# Interface substitutions in a nanobody designed against an ArsR/SmtB family regulator

The starting design was a 113-residue nanobody (VHH) that sat with its CDR2 against a helix end and adjoining loop of the target, and its CDR3 along another helix. The target was a metalloregulator ArsR/SmtB family transcription factor from Thermodesulfobacteriaceae. All complexes described here were modelled, and all binding outcomes were predicted from them rather than measured.

Target sequence: MDLIRLTKVLKALSDPTRLEIVALLSFRPHCVCELVNIIGFSQPTISRHLQVLTDAGITSFEKSKFFIIYKLSPKDEFTHKILDTLLEELKKQGLYDEIISKTTPNSQFLFQSLKTNTLKEGGSA

Starting design: QVQLQESGGGLVQPGGSLRLSCAASGTTISKKFMGWYRQAPGKERELVASIYADGFIEYAESVEGRFTISRDNVKNTLYLQMNSLKPEDTAMYYCRDMISGSWGQGTQVTVSS

In the binder's CDR2, Tyr52, Ala53, Asp54 and Phe56 covered target Phe27, Arg28 and Pro29, while Glu58 paired with target Lys71. In CDR3, Arg96, Ile99 and Ser100 met the target helix bearing His80, Leu83, Asp84 and Leu87. Numbering is sequential along each chain and follows no antibody scheme. A script chose the substitutions, and each mutant was built on and compared with the best design so far, termed the parent.

## The CDR2 and CDR3 contact patches

The first mutant combined Phe56Ser and Ile99Leu. Phe56 had rested on target Pro29 and Phe111, and Ile99 on target Leu83, Asp84 and Leu87, with a backbone hydrogen bond to His80. Relative to the parent, the pair greatly weakened the predicted association. No reliable binding mode emerged, possibly because both nonpolar patches were disturbed at once.

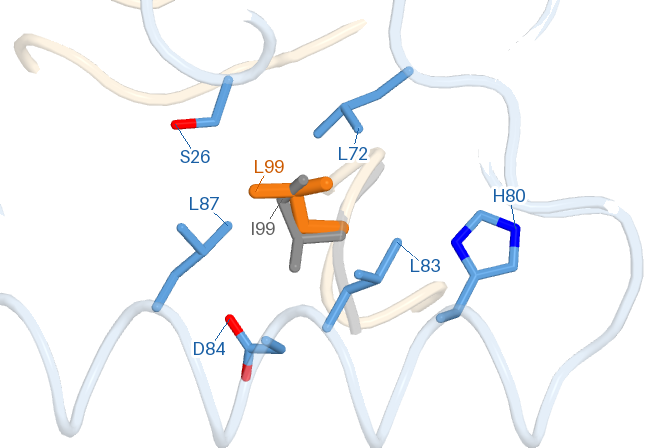
Ile99Leu near target His80, Leu83, Asp84 and Leu87, with the old side chain in gray, the new one in orange and target residues in blue. Here and below, any dashes link polar atoms that lie close in one sampled model; the text follows the consensus of the predictions, so the two can differ.

Phe56Gly removed the same ring, while Ile57Val shortened a residue with no persistent target contact. According to the prediction, they made the binder worse at holding the target. Neither new residue engaged it, and the binder shifted: Tyr52 left target Phe27, and Asp54 exchanged its salt bridge to target Arg28 for contacts with Pro105 and Asn106. The ring may have helped to seat CDR2.

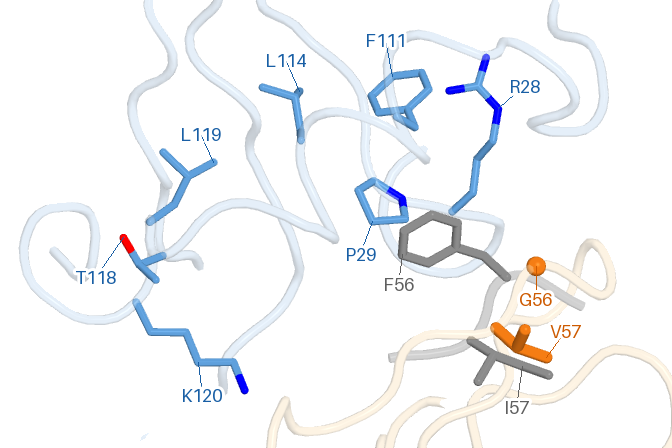
Phe56Gly and Ile57Val, with target Arg28, Pro29 and Phe111.

Tyr52Ser was paired with Glu58Trp. Tyr52 had lain across target Phe27, Arg28 and Pro29, and Glu58 had formed a salt bridge with target Lys71, close to the like-charged Glu62. If these substitutions were made, binding would probably be severely compromised. The binder could not be placed with confidence, plausibly reflecting the loss of both aromatic packing and an ion pair.

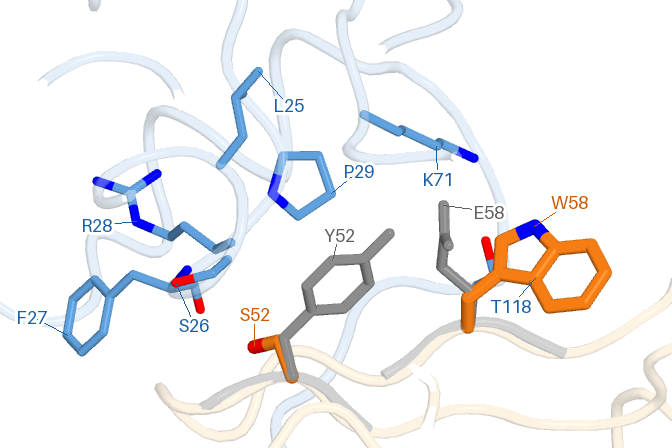
Tyr52Ser and Glu58Trp overlaid on the parent pose, with target Phe27, Pro29 and Lys71.

Glu58Pro and Arg96Gly removed, respectively, the salt bridge to target Lys71 and a hydrogen bond to target His80. Introduced together, they were a major setback for predicted binding. No dependable complex was obtained. Besides deleting polar contacts, proline and glycine may have destabilized the strands supporting the loops.

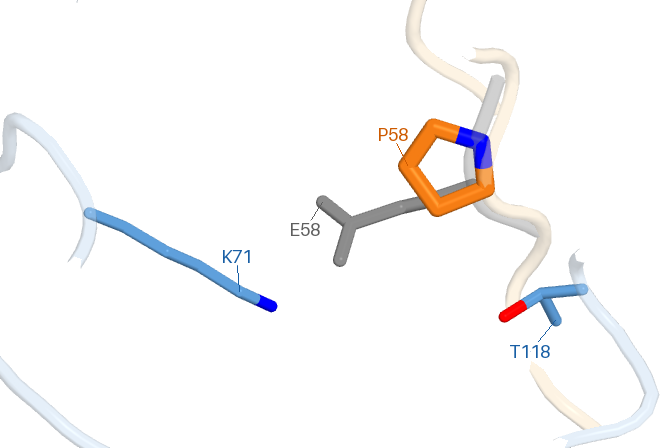
Glu58Pro overlaid on the parent pose, with target Lys71 and Thr118.

Asp54Pro came with Ser100Tyr. Asp54 had made a main-chain hydrogen bond with target Phe27 and a salt bridge with Arg28, while Ser100 had touched target Asp84. For this mutant, the computed strength of binding shrank sharply, and the pose was uncertain. Proline lacks an amide hydrogen and tyrosine needs far more room than serine, so either could have been responsible.

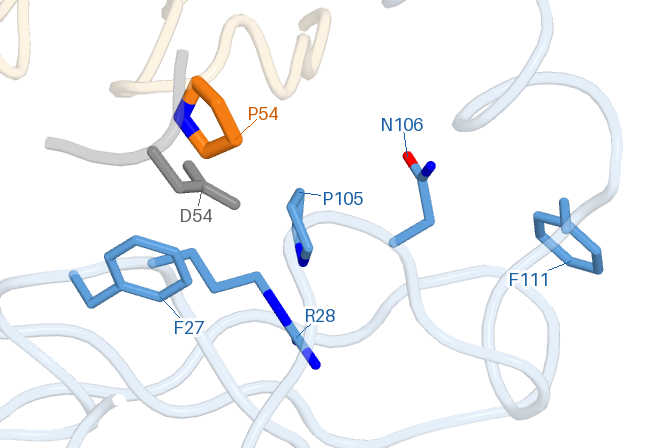
Asp54Pro beside target Phe27, Arg28 and Pro105.

Ile99Arg and Gly101Leu altered CDR3, where Ile99 had lain against target Leu83, Asp84 and Leu87, and Gly101 had only grazed target His80. Once they were introduced, the modelled interaction weakened greatly, leaving no well-defined complex. A charged side chain may be a poor match for the two target leucines, although added bulk at binder position 101 could also have mattered.

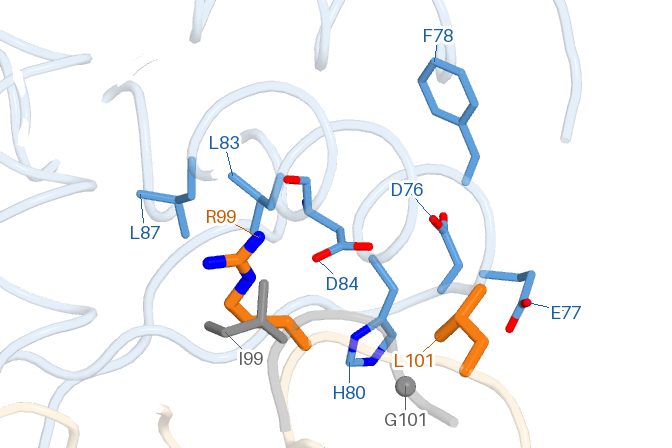
Ile99Arg and Gly101Leu overlaid on the parent pose, with target His80, Leu83, Asp84 and Leu87.

Tyr52Asp and Arg96Lys replaced the ring covering target Phe27 to Pro29 and the hydrogen-bond partner of target His80. Relative to the parent, they left the predicted association far weaker. The binder found no convincing position. Aspartate offers little packing surface, and lysine may not have reproduced the bonding geometry of arginine.

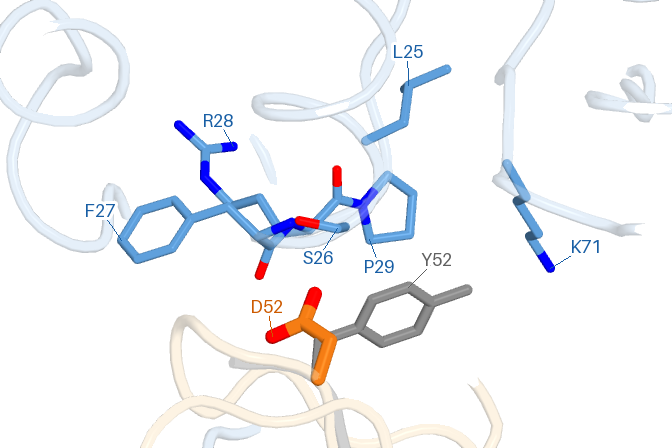
Tyr52Asp overlaid on the parent pose, with target Phe27, Arg28 and Pro29.

## The CDR1 edge and the base of CDR3

Lys31Gly removed a side chain at a position that had just brushed target Lys91. According to the prediction, it made the binder worse at holding the target. Gly31 made no lasting contact, but so marginal a loss does not readily explain the result.

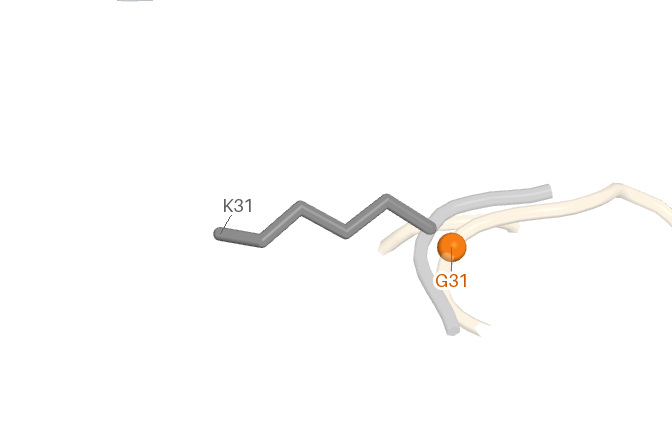
Lys31Gly, with no target residue near enough to be drawn.

Arg96Asp reversed the charge of the residue hydrogen-bonded to target His80. If this substitution alone were made, binding would probably be badly compromised. No reliable pose remained. Together with the glycine and lysine mutants, this suggested a need for arginine's reach and hydrogen bonding, beyond positive charge alone.

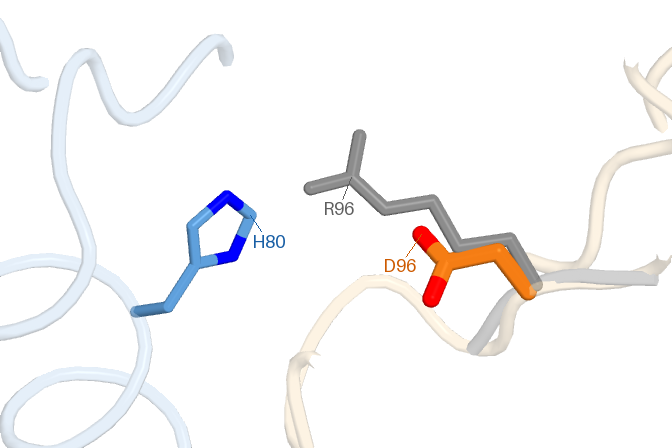
Arg96Asp overlaid on the parent pose, with target His80.

## The CDR2 turn and the helix-facing side of CDR3

Ala53Pro was combined with Ile57Leu. Ala53 had touched target Phe27 and shared a main-chain hydrogen bond with it, whereas Ile57 had no regular partner. The pair was an improvement for predicted binding, and both substitutions were carried forward. Pro53 lacked the hydrogen bond but lay against target Ser26 as well as Phe27, and Leu57 remained out of contact. The proline ring may have added packing and stiffened the turn, although its effect was not isolated.

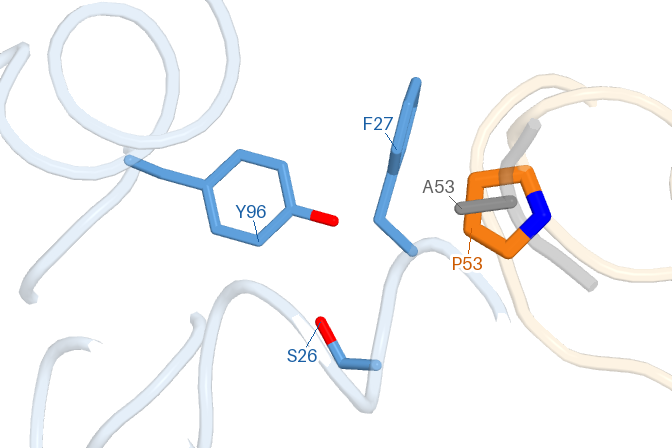
Ala53Pro beside target Ser26, Phe27 and Tyr96.

Asp54Ser changed the residue that had contacted target Phe27 and formed the salt bridge with Arg28. For this mutant, the predicted strength of binding grew, and it became the parent. Ser54 kept the main-chain hydrogen bond with target Phe27, added another to that residue's backbone, and nestled against Phe27, Arg28 and Pro105. The binder shifted, and its Phe56 left target Phe111. A small hydroxyl-bearing side chain apparently suited this site better than a carboxylate.

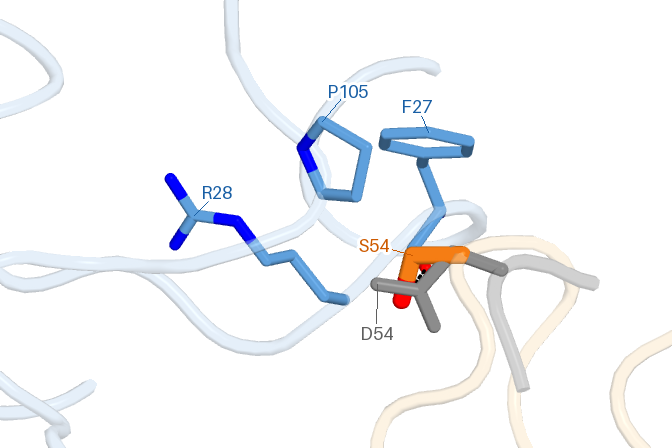
Asp54Ser among target Phe27, Arg28 and Pro105.

Phe56Leu was then tested with Ile99Arg. In this parent, Phe56 lay on target Arg28, Pro29, Leu110 and Leu114, and Ile99 still met target Leu83, Asp84 and Leu87. Once both were introduced, the modelled interaction weakened greatly. Leu56 reached only target Pro29. Arg99 lost target Leu83 but formed salt bridges with Asp84 and Glu88, while binder Lys32 lost its own bridge to Glu88 as the pose moved. The new ion pairs seemingly could not compensate for reduced nonpolar packing.

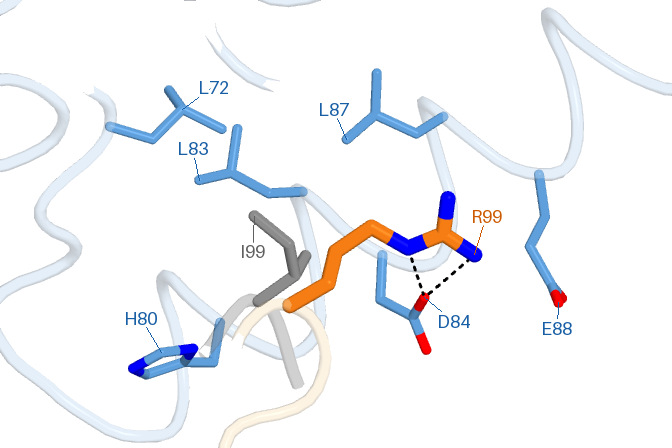
Ile99Arg near target Leu83, Asp84, Leu87 and Glu88.

Phe33Met and Ile99Pro replaced a ring that had skimmed target Ser26 and the isoleucine whose backbone bonded to target His80. Relative to the parent, they severely weakened the computed association. Met33 had no stable partner, and Pro99 only grazed target Pro74. In the shifted complex, binder Lys32, Pro53 and Arg96 lost their contacts with target Glu88, Ser26 and His80, respectively. Proline may have distorted CDR3, with effects across the interface.

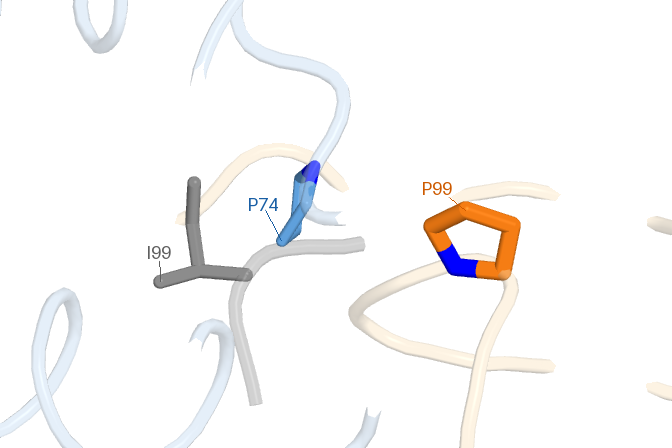
Ile99Pro near target Pro74, with the parent overlaid on the mutant pose.

Ser54Asn and Gly101Lys changed the serine bonded to target Phe27 and a glycine that by now made a backbone hydrogen bond to target His80. According to the prediction, they made the binder far worse at holding the target. No trustworthy arrangement was found, perhaps because one or both sites had little room for a larger residue.

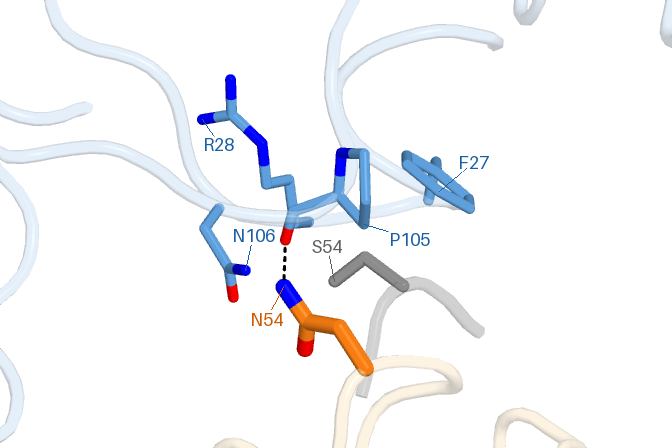
Ser54Asn with target Phe27, Arg28, Pro105 and Asn106.

Phe56Thr and Ser100Tyr replaced the ring lying on target Arg28, Pro29, Leu110 and Leu114 and the serine beside target Asp84. If they were made, binding would probably be heavily compromised. The complex was poorly defined. Threonine probably could not span the ring's patch, and tyrosine may have crowded the helix.

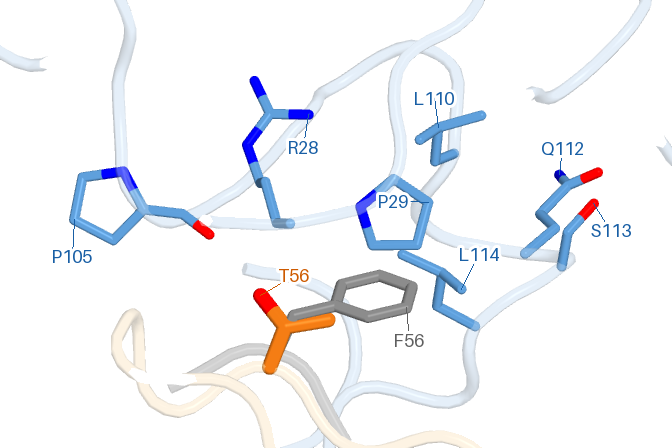
Phe56Thr with target Arg28, Pro29, Leu110 and Leu114.

Tyr52Asn and Ser54His altered two residues that had both pressed against target Phe27 and Arg28. Introduced into this binder, they were a large setback for predicted binding, and no clear binding mode remained. As with serine and aspartate at position 52, loss of the aromatic surface was a plausible cause, though the bulk of His54 may have contributed.

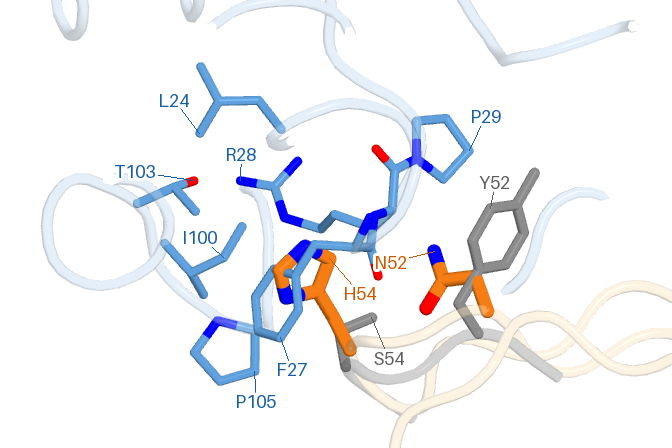
Tyr52Asn and Ser54His overlaid on the parent pose, with target Phe27, Arg28, Pro29 and Pro105.

## CDR1 and the neighbouring CDR2 turn

Lys32Ser was combined with Phe33Ile. Lys32 had formed salt bridges with target Asp84 and Glu88, while Phe33 had scarcely reached target Ser26. For this mutant, the predicted strength of binding grew, and both substitutions passed into the parent. Ser32 made no persistent contact, Ile33 settled against target Ser26, and a shift took Ile99 away from target Leu83. A closer fit of CDR1 may have outweighed the lost salt bridges, but neither substitution was tested alone.

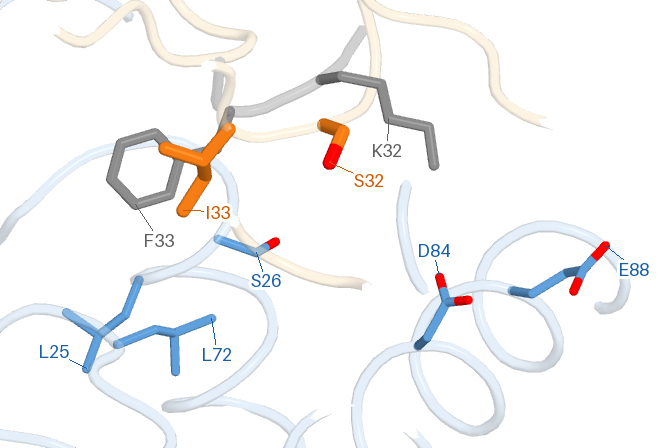
Lys32Ser and Phe33Ile, with target Ser26, Asp84 and Glu88.

Ile33Leu and Ser54Ile changed the new contact with target Ser26 and the serine lodged among target Phe27, Arg28 and Pro105. Once they were introduced, the modelled interaction weakened sharply, and the binder could not be reliably positioned. Isoleucine at 54 adds bulk and offers no hydroxyl, a likely liability, although the altered branching at 33 could also have mattered.

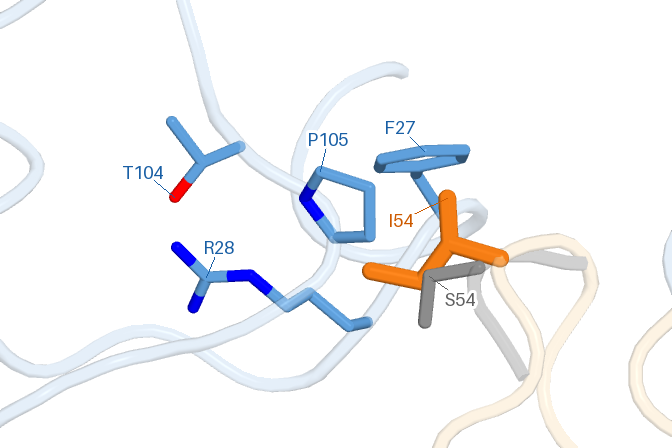
Ser54Ile overlaid on the parent pose, with target Phe27, Arg28, Thr104 and Pro105.

Ile33Lys and Ser54Asn replaced the same partners of target Ser26 and Phe27. Relative to the parent, they greatly weakened the predicted association. Lys33 lay near the like-charged target Lys71. Asn54 kept the main-chain bond with target Phe27 but traded the additional one for a bond to the backbone of target Pro105, and binder Phe56 lost target Leu110. Charge repulsion and a less snug turn may both have contributed.

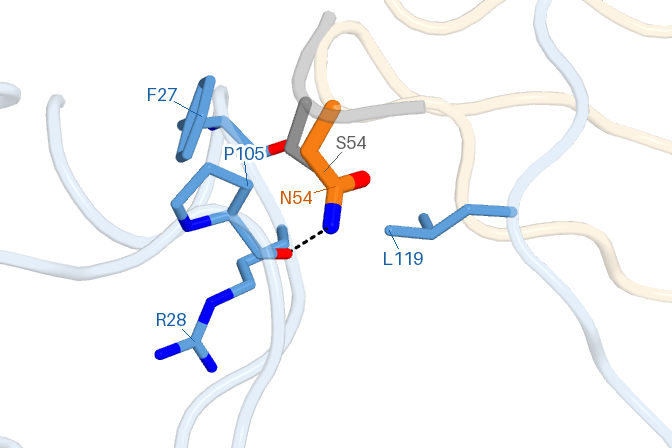
Ser54Asn with target Phe27, Arg28, Pro105 and Leu119.

## The interface as a whole

The best design carried Lys32Ser, Phe33Ile, Ala53Pro, Asp54Ser and Ile57Leu. It was predicted to bind far better than the starting design, and its interface was modelled with confidence.

Final design: QVQLQESGGGLVQPGGSLRLSCAASGTTISKSIMGWYRQAPGKERELVASIYPSGFLEYAESVEGRFTISRDNVKNTLYLQMNSLKPEDTAMYYCRDMISGSWGQGTQVTVSS

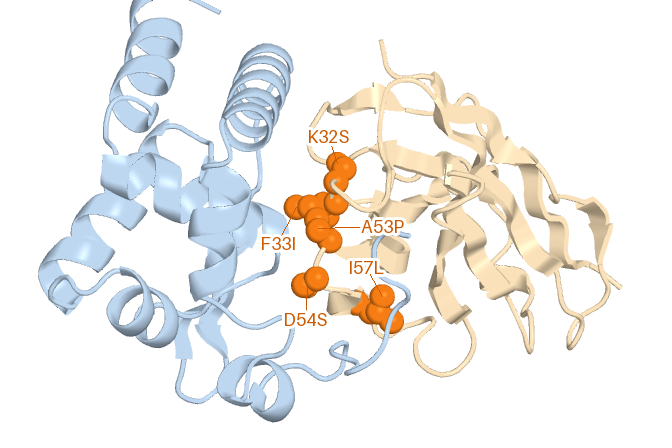
The final complex, with the target in pale blue, the binder in pale orange and side chains that differ from the start as orange spheres.

The predictions favored a binder that grips two patches. Over target Ser26 to Pro29, they favored aromatic residues at binder positions 52 and 56, flanking a compact turn with proline at 53 and serine at 54, where a hydroxyl can reach the target backbone. Beside these sat binder Ile33, on target Ser26, and Glu58, paired with target Lys71. Along the target helix bearing His80, Asp84 and Leu87, they favored binder Arg96, a nonpolar isoleucine at 99 and small residues at 100 and 101, with positions 98, 99 and 101 making backbone hydrogen bonds to target His80.

The predictions disfavored removing either aromatic ring, replacing Glu58 or Arg96, enlarging positions 54, 100 or 101, and placing glycine at 31, lysine at 33, or arginine or proline at 99. Only positions 31, 54 and 96 were tested singly, so the other preferences are inferences from paired substitutions. Overall, close packing and backbone hydrogen bonds appeared to be better guides to predicted binding than additional salt bridges.